# Nanobody mutations against a Lactobacillus DUF3168 protein

The target is a DUF3168 domain-containing protein from Lactobacillus.

Target sequence: MIFADQKVYSALANNEKLTKAMADMQTNSTDEDMIFNFDIPEEYQGNKYAPIIRVNYIGNKYRSSDDDGAYTKPRVCVSLWTKTFSQGTKLLPIILDALKGIGFYRYADSHTKDPDTADQPNKQLYMFQLYVNGIIFEEEE

Starting nanobody, numbered sequentially along the chain: QVQLQESGGGLVQAGGSLRLSCAASGSTSSINTMGWYRQAPGKQREFVAISGTEFTDYAGSVKGRFTISRDNAKNTVYLQMNSLEPEDTAVYYCNVLKGFKEYWGQGTQVTVSA

This is the structural model for those sequences.
């Protein structure tokens, strides 16, 4: 079984347009892309390695019908941290296009200054959240 | 660090109501997302409801019966559960997303008898 957050994670991590755009905005090099499923290692939590993406699984809605188990409608949250608001507005369309390519569509979003750094001006980050849903077919298990 | 304390669980007859509360304490400035999940015995934890800054969302099985709300001044999220059914029996967990970190409560037991 492949969970929706792993599918979303893979679509983002394997998208060269996205990873190149993120790398162009980073001032510190790393051995890894700053795209994570579930947990962000503590050493990467901050503006030093931004932009950073995290994928979180929210849950499924199972279709109830005479055709039991035909598909599910999972919900996933994609969080993006950037040093500037404009970096976020440049990356969000790329993220949304990558998700559309695997059948996931935004149903809600938000943005704000990151609450962990809201009172730390020299570590300020902007946080964008995309809530997406899609349809998972059996052949992707 | 954020600490979460759920309350309001208990035993209730089918058709009844309960209100769960989850109070966040510690480093609670500007919590972005609060929500509820549940886990029945022998099953995986499942999504129930989430409250972001400008939206709410519900699992299909509880939509129309459960209402999530939050009091940002108290850093507390509530789950009003109406028209309870035996299938709602589970341990209910509070979940908070603050910046890079995800926090979970210890859970509160809800038992719905037929």
């Amino acid at each position: 079984m492949i969970f929706a957050d792993q599918k979303v994670y893979s679509a983002l991590a394997n998208n060269e347009k996205l990873t190149k755009a993120m790398a162009d905005m980073q001032t510190n090099s790393t051995d890894e892309d700053m795209i994570f499923n579930f947990d962000i290692p503590e050493e990467y939590q901050g503006n030093k390695y931004a932009p950073i993406i995290r994928v979180n699984y929210i849950g499924n809605k199972y279709r109830s019908s005479d055709d039991d188990g035909a598909y599910t409608k999972p919900r996933v949250c994609v969080s993006l941290w950037t040093k500037t608001f404009s970096q976020g507005t440049k990356l969000l369309p790329i993220i949304l296009d990558a998700l559309k390519g695997i059948g996931f569509y935004r149903y809600a979003d938000s943005h704000t200054k990151d609450p962990d750094t809201a009172d730390q001006p020299n570590k300020q980050l902007y946080m964008f959240q995309l809530y997406v849903n899609g349809i998972i077919f059996e052949e992707e298990e | 660090q954020v600490q979460l304390q759920e309350s309001g669980g208990g035993l209730v007859q089918a058709g009844g109501s309960l209100r769960l509360s989850c109070a966040a304490s510690g480093s609670t400035s500007s919590i972005n997302t609060m929500g509820w999940y549940r886990q029945a015995p022998g099953k995986q934890r499942e999504f129930v409801a989430i409250s972001g800054t400008e939206f709410t969302d519900y699992a299909g099985s509880v939509k129309g019966r459960f209402t999530i709300s939050r009091d940002n001044a108290k850093n507390t999220v509530y789950l009003q559960m109406n028209s309870l059914e035996p299938e709602d029996t589970a341990v209910y967990y509070c979940n908070v997303l603050k910046g890079f970190k995800e926090y979970w409560g210890q859970g509160t037991q809800v038992t719905v008898s037929a």

All structures and binding outcomes here are computer predictions rather than measurements.

## CDR3 and the neighbouring loops

Design 1 combined p.Thr53Glu in CDR2 with p.Leu97Gln and p.Glu102Ile in CDR3. Thr53 had grazed target Ser110, Leu97 had brushed target Arg54 and Gln129, and Glu102 had no stable contact. By the model, this design was far more likely to bind, and it became the parent sequence. Gln97 hydrogen-bonded to target Gln129 and Ile102 packed against target Arg54, while Glu53 remained peripheral. An amide probably suited those polar neighbours better than leucine, though no mutation was tested alone.

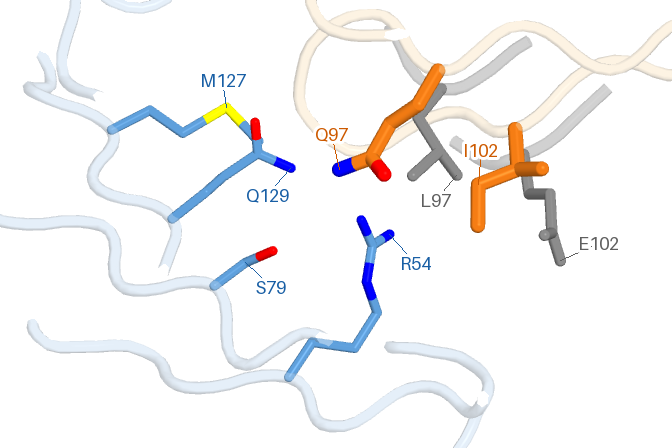
The p.Leu97Gln and p.Glu102Ile sites, with old side chains in gray, new ones in orange, and target Arg54, Met127 and Gln129 in blue. Throughout, dashed lines are the polar contacts of just the one model drawn; the text follows the consensus of the predictions, so the two can differ.

Design 2 made p.Ser29Arg in CDR1, p.Phe55Asp in CDR2 and p.Gly99Asp in CDR3. Ser29 had skimmed target Pro115, Phe55 had rested on target Ala108 and Tyr131, and Gly99 had lain near target Trp81 and Asp114. The model rated it far less likely to bind and could not place it reliably. Losing an aromatic contact and putting an acid near target Asp114 were both plausible causes.

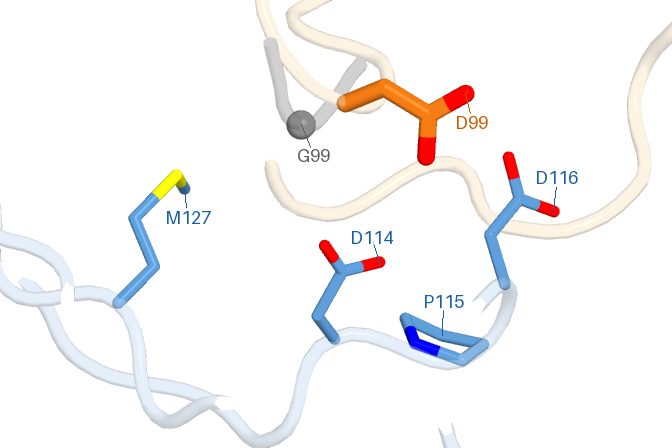
The p.Gly99Asp site with target Asp114, Pro115, Asp116 and Met127.

Design 3 carried p.Gln97Leu, p.Phe100Arg and p.Lys101Arg. Gln97 had bonded to target Gln129, and Lys101 to target Glu42 and Gln45. Phe100 had filled a pocket formed by target Ile40, Gln45, Gly46, Ile52, Trp81 and Leu125. Binding became far less likely in the model, and no dependable pose emerged. Burying a charge in that largely hydrophobic pocket was probably costly.

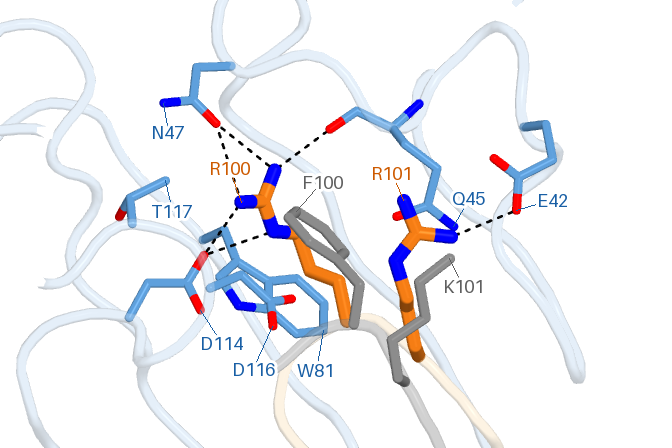
The p.Phe100Arg and p.Lys101Arg sites with target Glu42, Gln45, Trp81 and Asp114.

Design 4 paired p.Ser30Gly, at a CDR1 residue resting on target Pro115, with p.Phe100Trp in the pocket. It was less likely to bind, by the model. Trp100 kept the pocket contacts and reached target Asp116, but Gly30 only brushed the proline, and binder Asn32, Lys101 and Ile102 each lost a contact. The larger ring may have nudged its neighbours out of place.

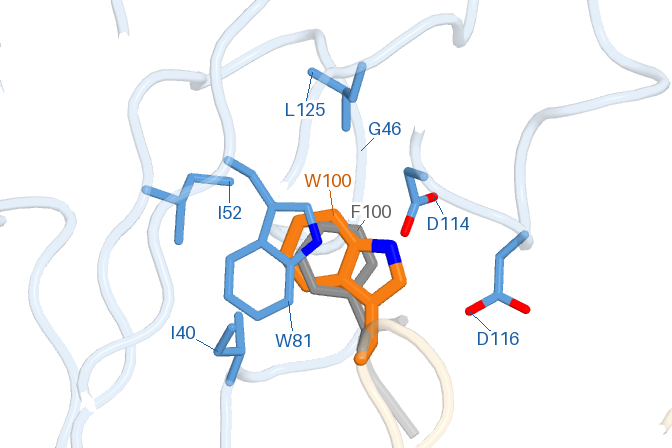
The p.Phe100Trp site with target Ile40, Ile52, Trp81 and Leu125.

Design 5 introduced p.Ser30Asp, p.Phe55Tyr and p.Phe100Ser, replacing residues that had packed on target Pro115, on target Ala108 and Tyr131, and in the pocket, respectively. The model judged binding far less likely and left the pose uncertain. Serine would leave the pocket mostly empty, which seemed the clearest liability.

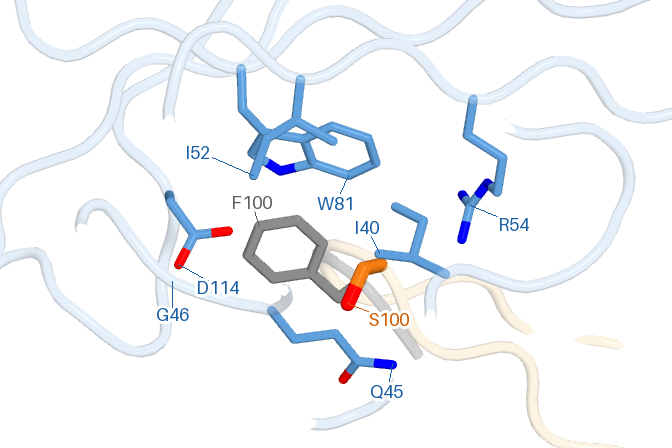
The p.Phe100Ser variant laid onto the parent's pose, with target Ile40, Ile52, Arg54 and Trp81.

Design 6 combined p.Asn32Asp in CDR1 with p.Phe55Tyr and p.Lys101Gly. Asn32 had leaned on target Met127, Phe55 on target Ala108 and Tyr131, and Lys101 had formed a salt bridge with target Glu42. This variant was far less likely to bind, by the model, and had no trustworthy pose. A charge beside methionine, an added hydroxyl or a floppier CDR3 could each have contributed.

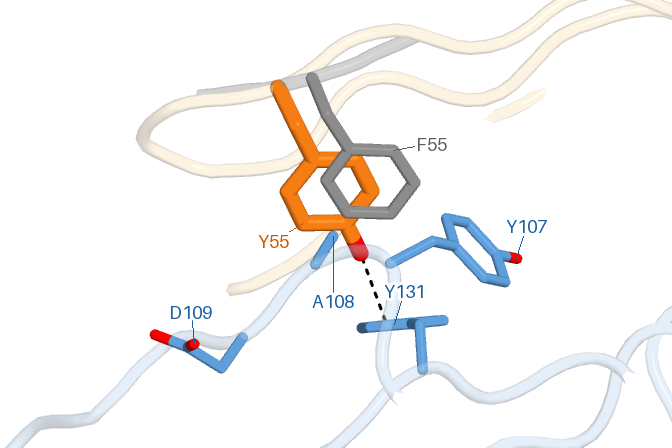
The p.Phe55Tyr site with target Tyr107, Ala108, Asp109 and Tyr131.

Design 7 made p.Glu53Asp, p.Phe100Leu and p.Lys101Arg. Glu53 had grazed target Ser110 and His111, Phe100 had occupied the pocket, and Lys101 had bonded to target Glu42 and Gln45. Despite the conservative chemistry, the model found binding far less likely and settled on no pose. The pocket may need a flat ring that leucine cannot supply.

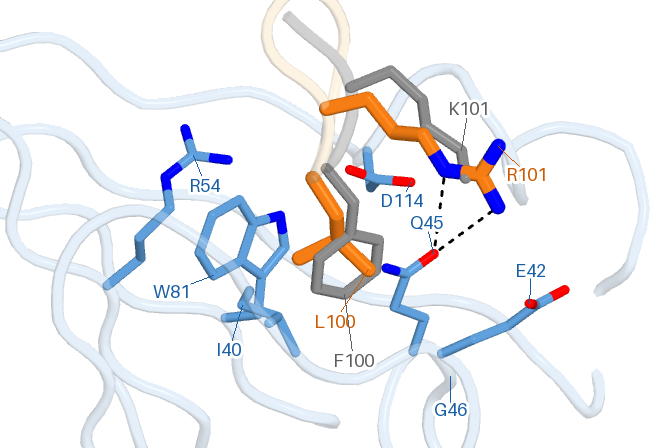
The p.Phe100Leu and p.Lys101Arg sites with target Ile40, Glu42, Gln45 and Trp81.

## CDR1 and the contacts around it

Design 8 changed CDR1 with p.Ser29Phe and p.Thr33Met. Ser29 had made only glancing contact with target Pro115, as had Thr33 with target Gln129 and Tyr131. The model rated it more likely to bind, making it the new parent sequence. Phe29 packed on target Pro115 and Ala118, while Met33 only skimmed target Tyr131. Elsewhere, binder Tyr37 and Ile50 settled on target Ile58 and binder Asp57 paired with target Lys61, as several contacts with target Arg75 disappeared. Aromatic rings pack well against proline, so Phe29 was the likelier contributor, though it was not isolated.

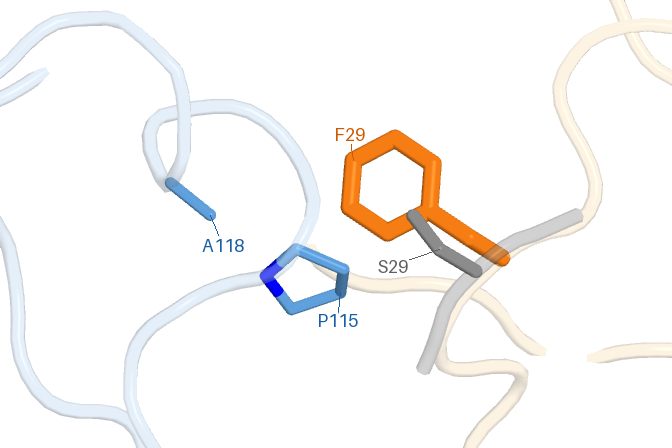
The p.Ser29Phe site with target Pro115 and Ala118.

Design 9 brought p.Phe55Leu, p.Gly99Tyr and p.Ile102Leu. Phe55 had covered target Tyr107, Ala108 and Tyr131, the Gly99 backbone had bonded to target Arg54, and Ile102 had lain against target Arg54 and Asn56. Binding was far less likely, by the model, with no reliable placement. Removing the ring at 55 or adding bulk at 99 may have disturbed the fit.

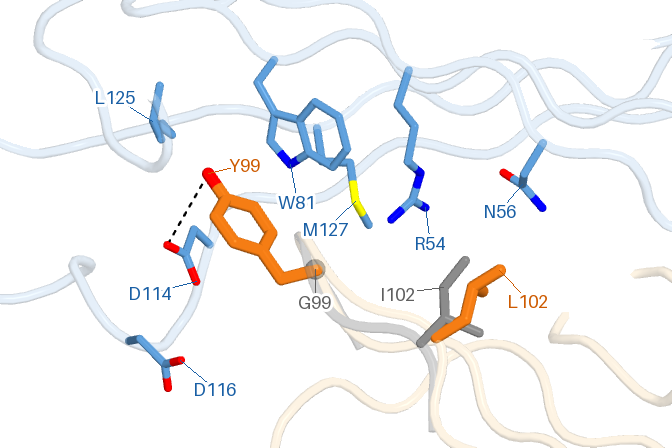
The p.Gly99Tyr and p.Ile102Leu sites with target Arg54, Asn56, Trp81 and Asp114.

Design 10 combined p.Met33Ala, p.Tyr58Arg in CDR2 and p.Lys101Arg. Met33 had brushed target Tyr131, Tyr58 had brushed target Lys61, and Lys101 had bonded to target Glu42 and Gln45. It came out more likely to bind in the model and took over as the parent sequence. All three new side chains made only light contact, and Arg101 gave up the lysine's bonds. Binder Glu53 now packed on target Ser110 and binder Gln97 regained its bond to target Gln129, although Phe100 lost touch with target Ile52. The mutated residues' own contacts did not explain the gain.

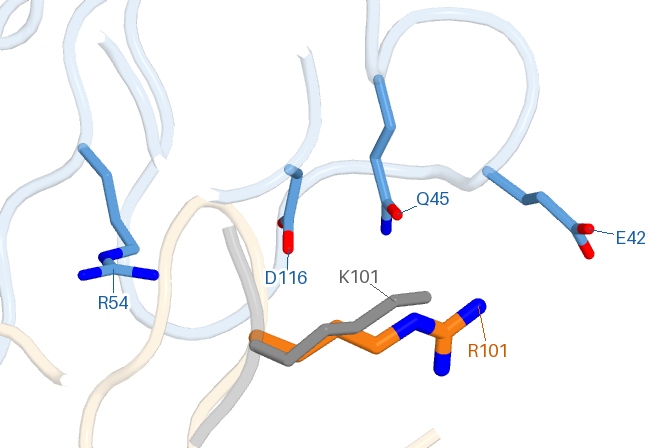
The p.Lys101Arg site with target Glu42, Gln45, Arg54 and Asp116.

Design 11 made p.Ile50Asp in CDR2, p.Phe55Ser and p.Gly99Ala. Ile50 had packed on target Ile58, Phe55 on the patch around target Tyr131, and Gly99 had bonded to target Arg54. The model considered it far less likely to bind and offered no convincing pose. Making two hydrophobic contacts polar probably hurt, and obscured any effect of Ala99.

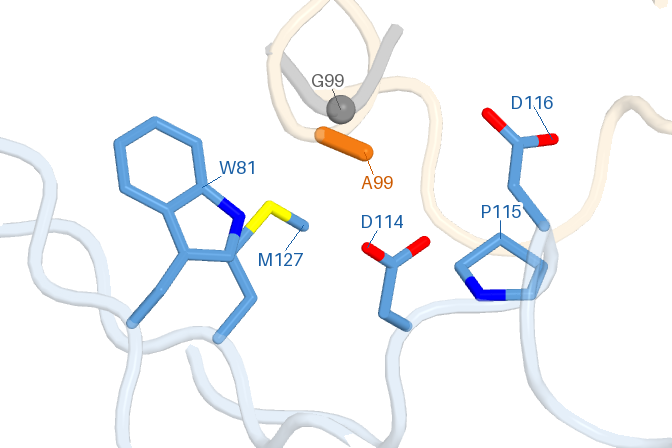
The p.Gly99Ala site with target Trp81, Asp114, Pro115 and Met127.

Design 12 paired p.Phe29Tyr with p.Arg58Asp. Phe29 had lain across target Pro115, Ala118 and Asp119, while Arg58 had only approached target Lys61. By the model, it was about as likely to bind as the parent sequence, which was kept. Tyr29 still packed on the proline and alanine, and Asp58 formed a salt bridge with target Lys61. Either ring apparently served, and the salt bridge may have added little because such pairs compete with water.

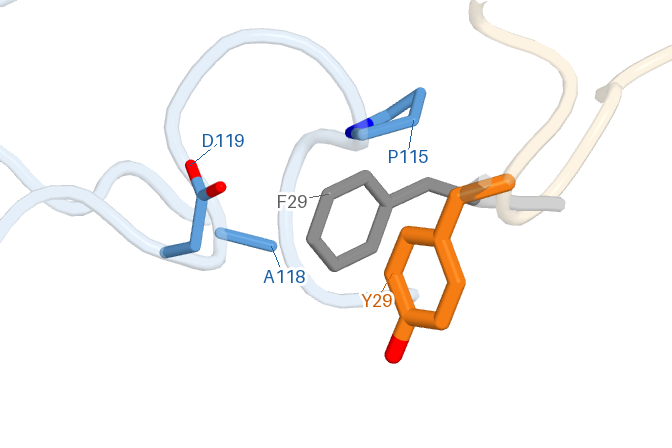
The p.Phe29Tyr site with target Pro115, Ala118 and Asp119.

## CDR3 near the target's Asp116 loop

Design 13 introduced p.Ala33Leu, p.Glu53Asp and p.Gly99Tyr. Ala33 had grazed target Tyr131, Glu53 had packed on target Ser110, and Gly99 had bonded to target Arg54. The model made this one far less likely to bind. Leu33 packed on target Tyr131, and Tyr99 engaged target Thr112, Lys113, Asp114 and Met127. However, Asp53 had no lasting contact, the bond from 99 to target Arg54 vanished, and binder Lys98 and Phe100 lost contacts with target Pro115 and Asp116, respectively. Accommodating tyrosine probably displaced CDR3.

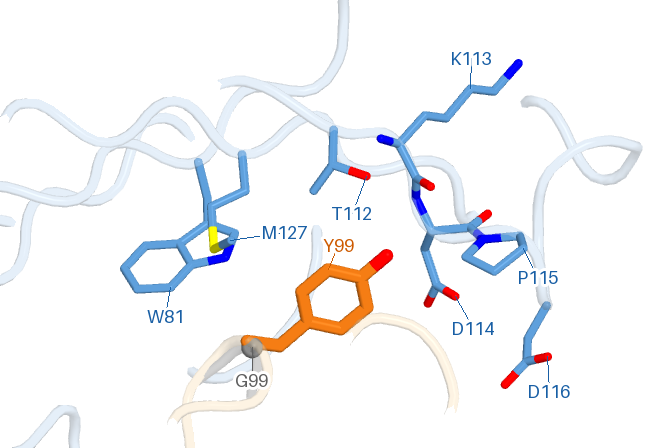
The p.Gly99Tyr site with target Thr112, Lys113, Asp114 and Met127.

Design 14 altered CDR3 with p.Gln97Tyr, p.Lys98Leu and p.Phe100Trp. Gln97 had hydrogen-bonded to target Arg54 and Gln129, Lys98 had packed on target Pro115 and paired with target Asp116, and Phe100 had reached that aspartate from the pocket. Binding was far less likely, according to the model. Tyr97 made only loose contacts, Leu98 kept the proline but lost the salt bridge, and Trp100 stayed in the pocket but left target Asp116. Hydrophobic bulk apparently could not replace the polar links.

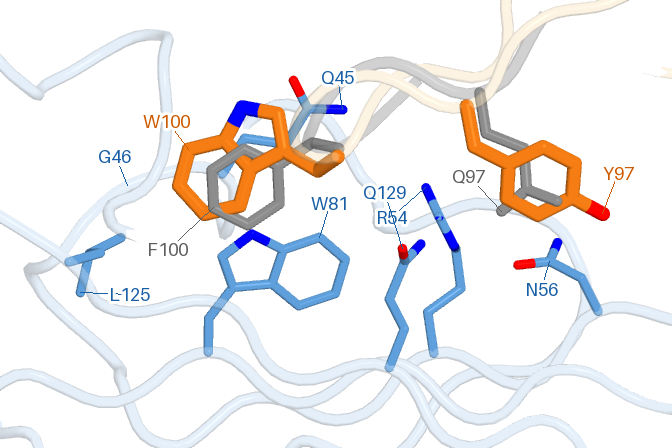
The p.Phe100Trp and p.Gln97Tyr sites with target Arg54, Asn56, Trp81 and Gln129.

Design 15 restored starting residues through p.Phe29Ser, p.Gln97Leu and p.Arg101Lys. Phe29 had covered target Pro115, Ala118 and Asp119, Gln97 had bonded to target Arg54 and Gln129, and Arg101 had hovered near target Glu42. By the model, the result was far less likely to bind. Lys101 recovered its bonds to target Glu42 and Gln45, but Ser29 and Leu97 made only faint contact, and binder Lys98 and Phe100 let go of target Asp116. Those losses probably outweighed the recovered salt bridge.

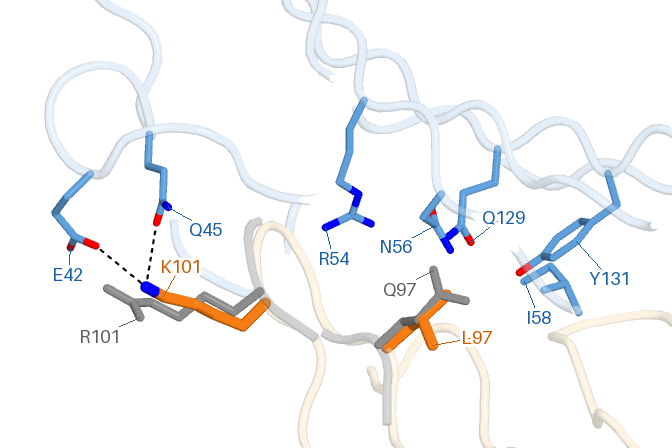
The p.Gln97Leu and p.Arg101Lys sites with target Glu42, Gln45, Arg54 and Gln129.

## The target's strands around Ile58 and Arg54

Design 16 combined p.Ser30Asn with p.Ile50Leu. Ser30 had skimmed target Pro115, and Ile50 had rested on target Ile58. The model rated it less likely to bind. Asn30 stayed peripheral, Leu50 packed on target Tyr131 instead of Ile58, and binder Gln97 lost its bond to target Arg54. Isoleucine's branching may have mattered as much as its hydrophobicity.

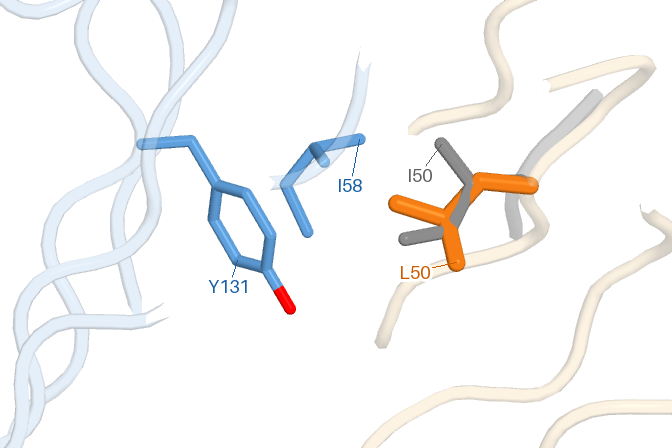
The p.Ile50Leu site with target Ile58 and Tyr131.

Design 17 made p.Ile50Tyr and p.Asp57His in CDR2. Ile50 had packed on target Ile58, and Asp57 had formed salt bridges with target Lys61 and Arg75. Binding proved far less likely in the model. Tyr50 kept the Ile58 contact, while His57 packed against and hydrogen-bonded to target Arg75 and Tyr107. A mostly neutral histidine probably could not replace an acid between two positive charges, though the bulkier Tyr50 may also have interfered.

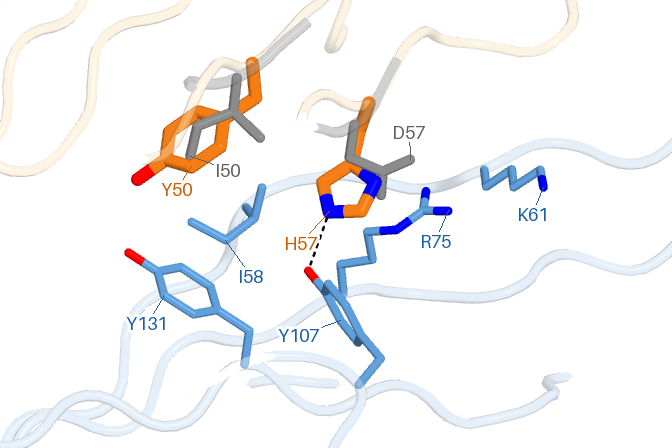
The p.Asp57His and p.Ile50Tyr sites with target Ile58, Lys61, Arg75 and Tyr107.

Design 18 paired p.Gln97Arg with p.Gly99Ser. Both old residues had hydrogen-bonded to target Arg54, and Gln97 also to target Gln129. It was less likely to bind, by the model. Ser99 kept the backbone bond and added bonds to target Asp114 and Asp116, but Arg97 put a positive charge beside target Arg54, and binder Ile102 lost its packing there. Repulsion was a likely cause.

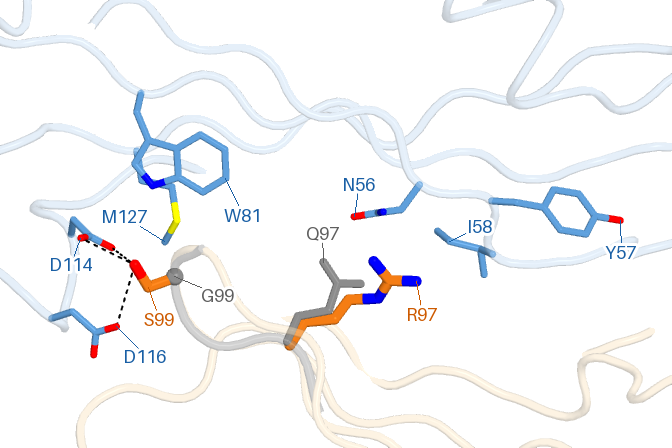
The p.Gly99Ser and p.Gln97Arg sites with target Asn56, Ile58, Asp114 and Asp116.

## What the predictions favor

Design 10 was the best overall, with a confidently modelled interface, and was far more likely to bind than the starting nanobody, by the model. Relative to the start, it carried p.Ser29Phe, p.Thr33Ala, p.Thr53Glu, p.Tyr58Arg, p.Leu97Gln, p.Lys101Arg and p.Glu102Ile.

Final sequence: QVQLQESGGGLVQAGGSLRLSCAASGSTFSINAMGWYRQAPGKQREFVAISGEEFTDRAGSVKGRFTISRDNAKNTVYLQMNSLEPEDTAVYYCNVQKGFRIYWGQGTQVTVSA

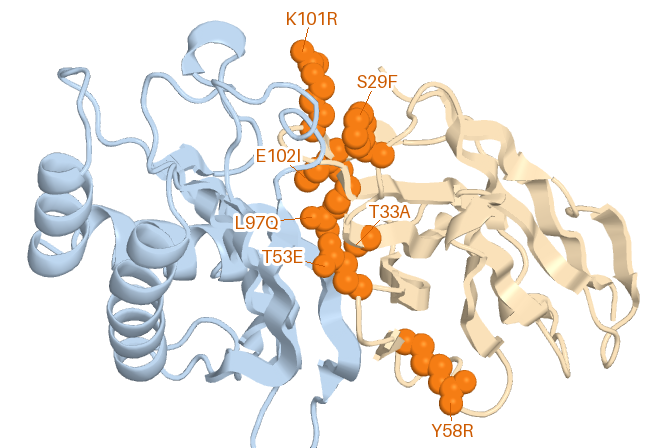
The final complex, with the target in pale blue, the binder in pale orange and side chains differing from the start as orange spheres.

Because mutations came in groups, these preferences are inferred. In CDR3, the predictions favor Phe100 in the target's Trp81 pocket, Gly99 with its backbone bonded to target Arg54, and a neutral, polar Gln97 between target Arg54 and Gln129. Alongside them, they favor a positive Lys98 facing target Asp116 and a hydrophobic Ile102 against target Arg54 and Asn56.

Elsewhere, they favor an aromatic ring at binder position 29 over target Pro115, Phe55 on target Tyr107, Ala108 and Tyr131, Ile50 with framework Tyr37 and Phe47 on target Ile58, and an acidic Asp57 between target Lys61 and Arg75. Binder positions 33, 58 and 101 appear more tolerant.

The changes to avoid are replacing Phe55 or Phe100, even conservatively, adding bulk at binder position 99, placing positive charge beside target Arg54 through position 97, and trading these central contacts for peripheral salt bridges.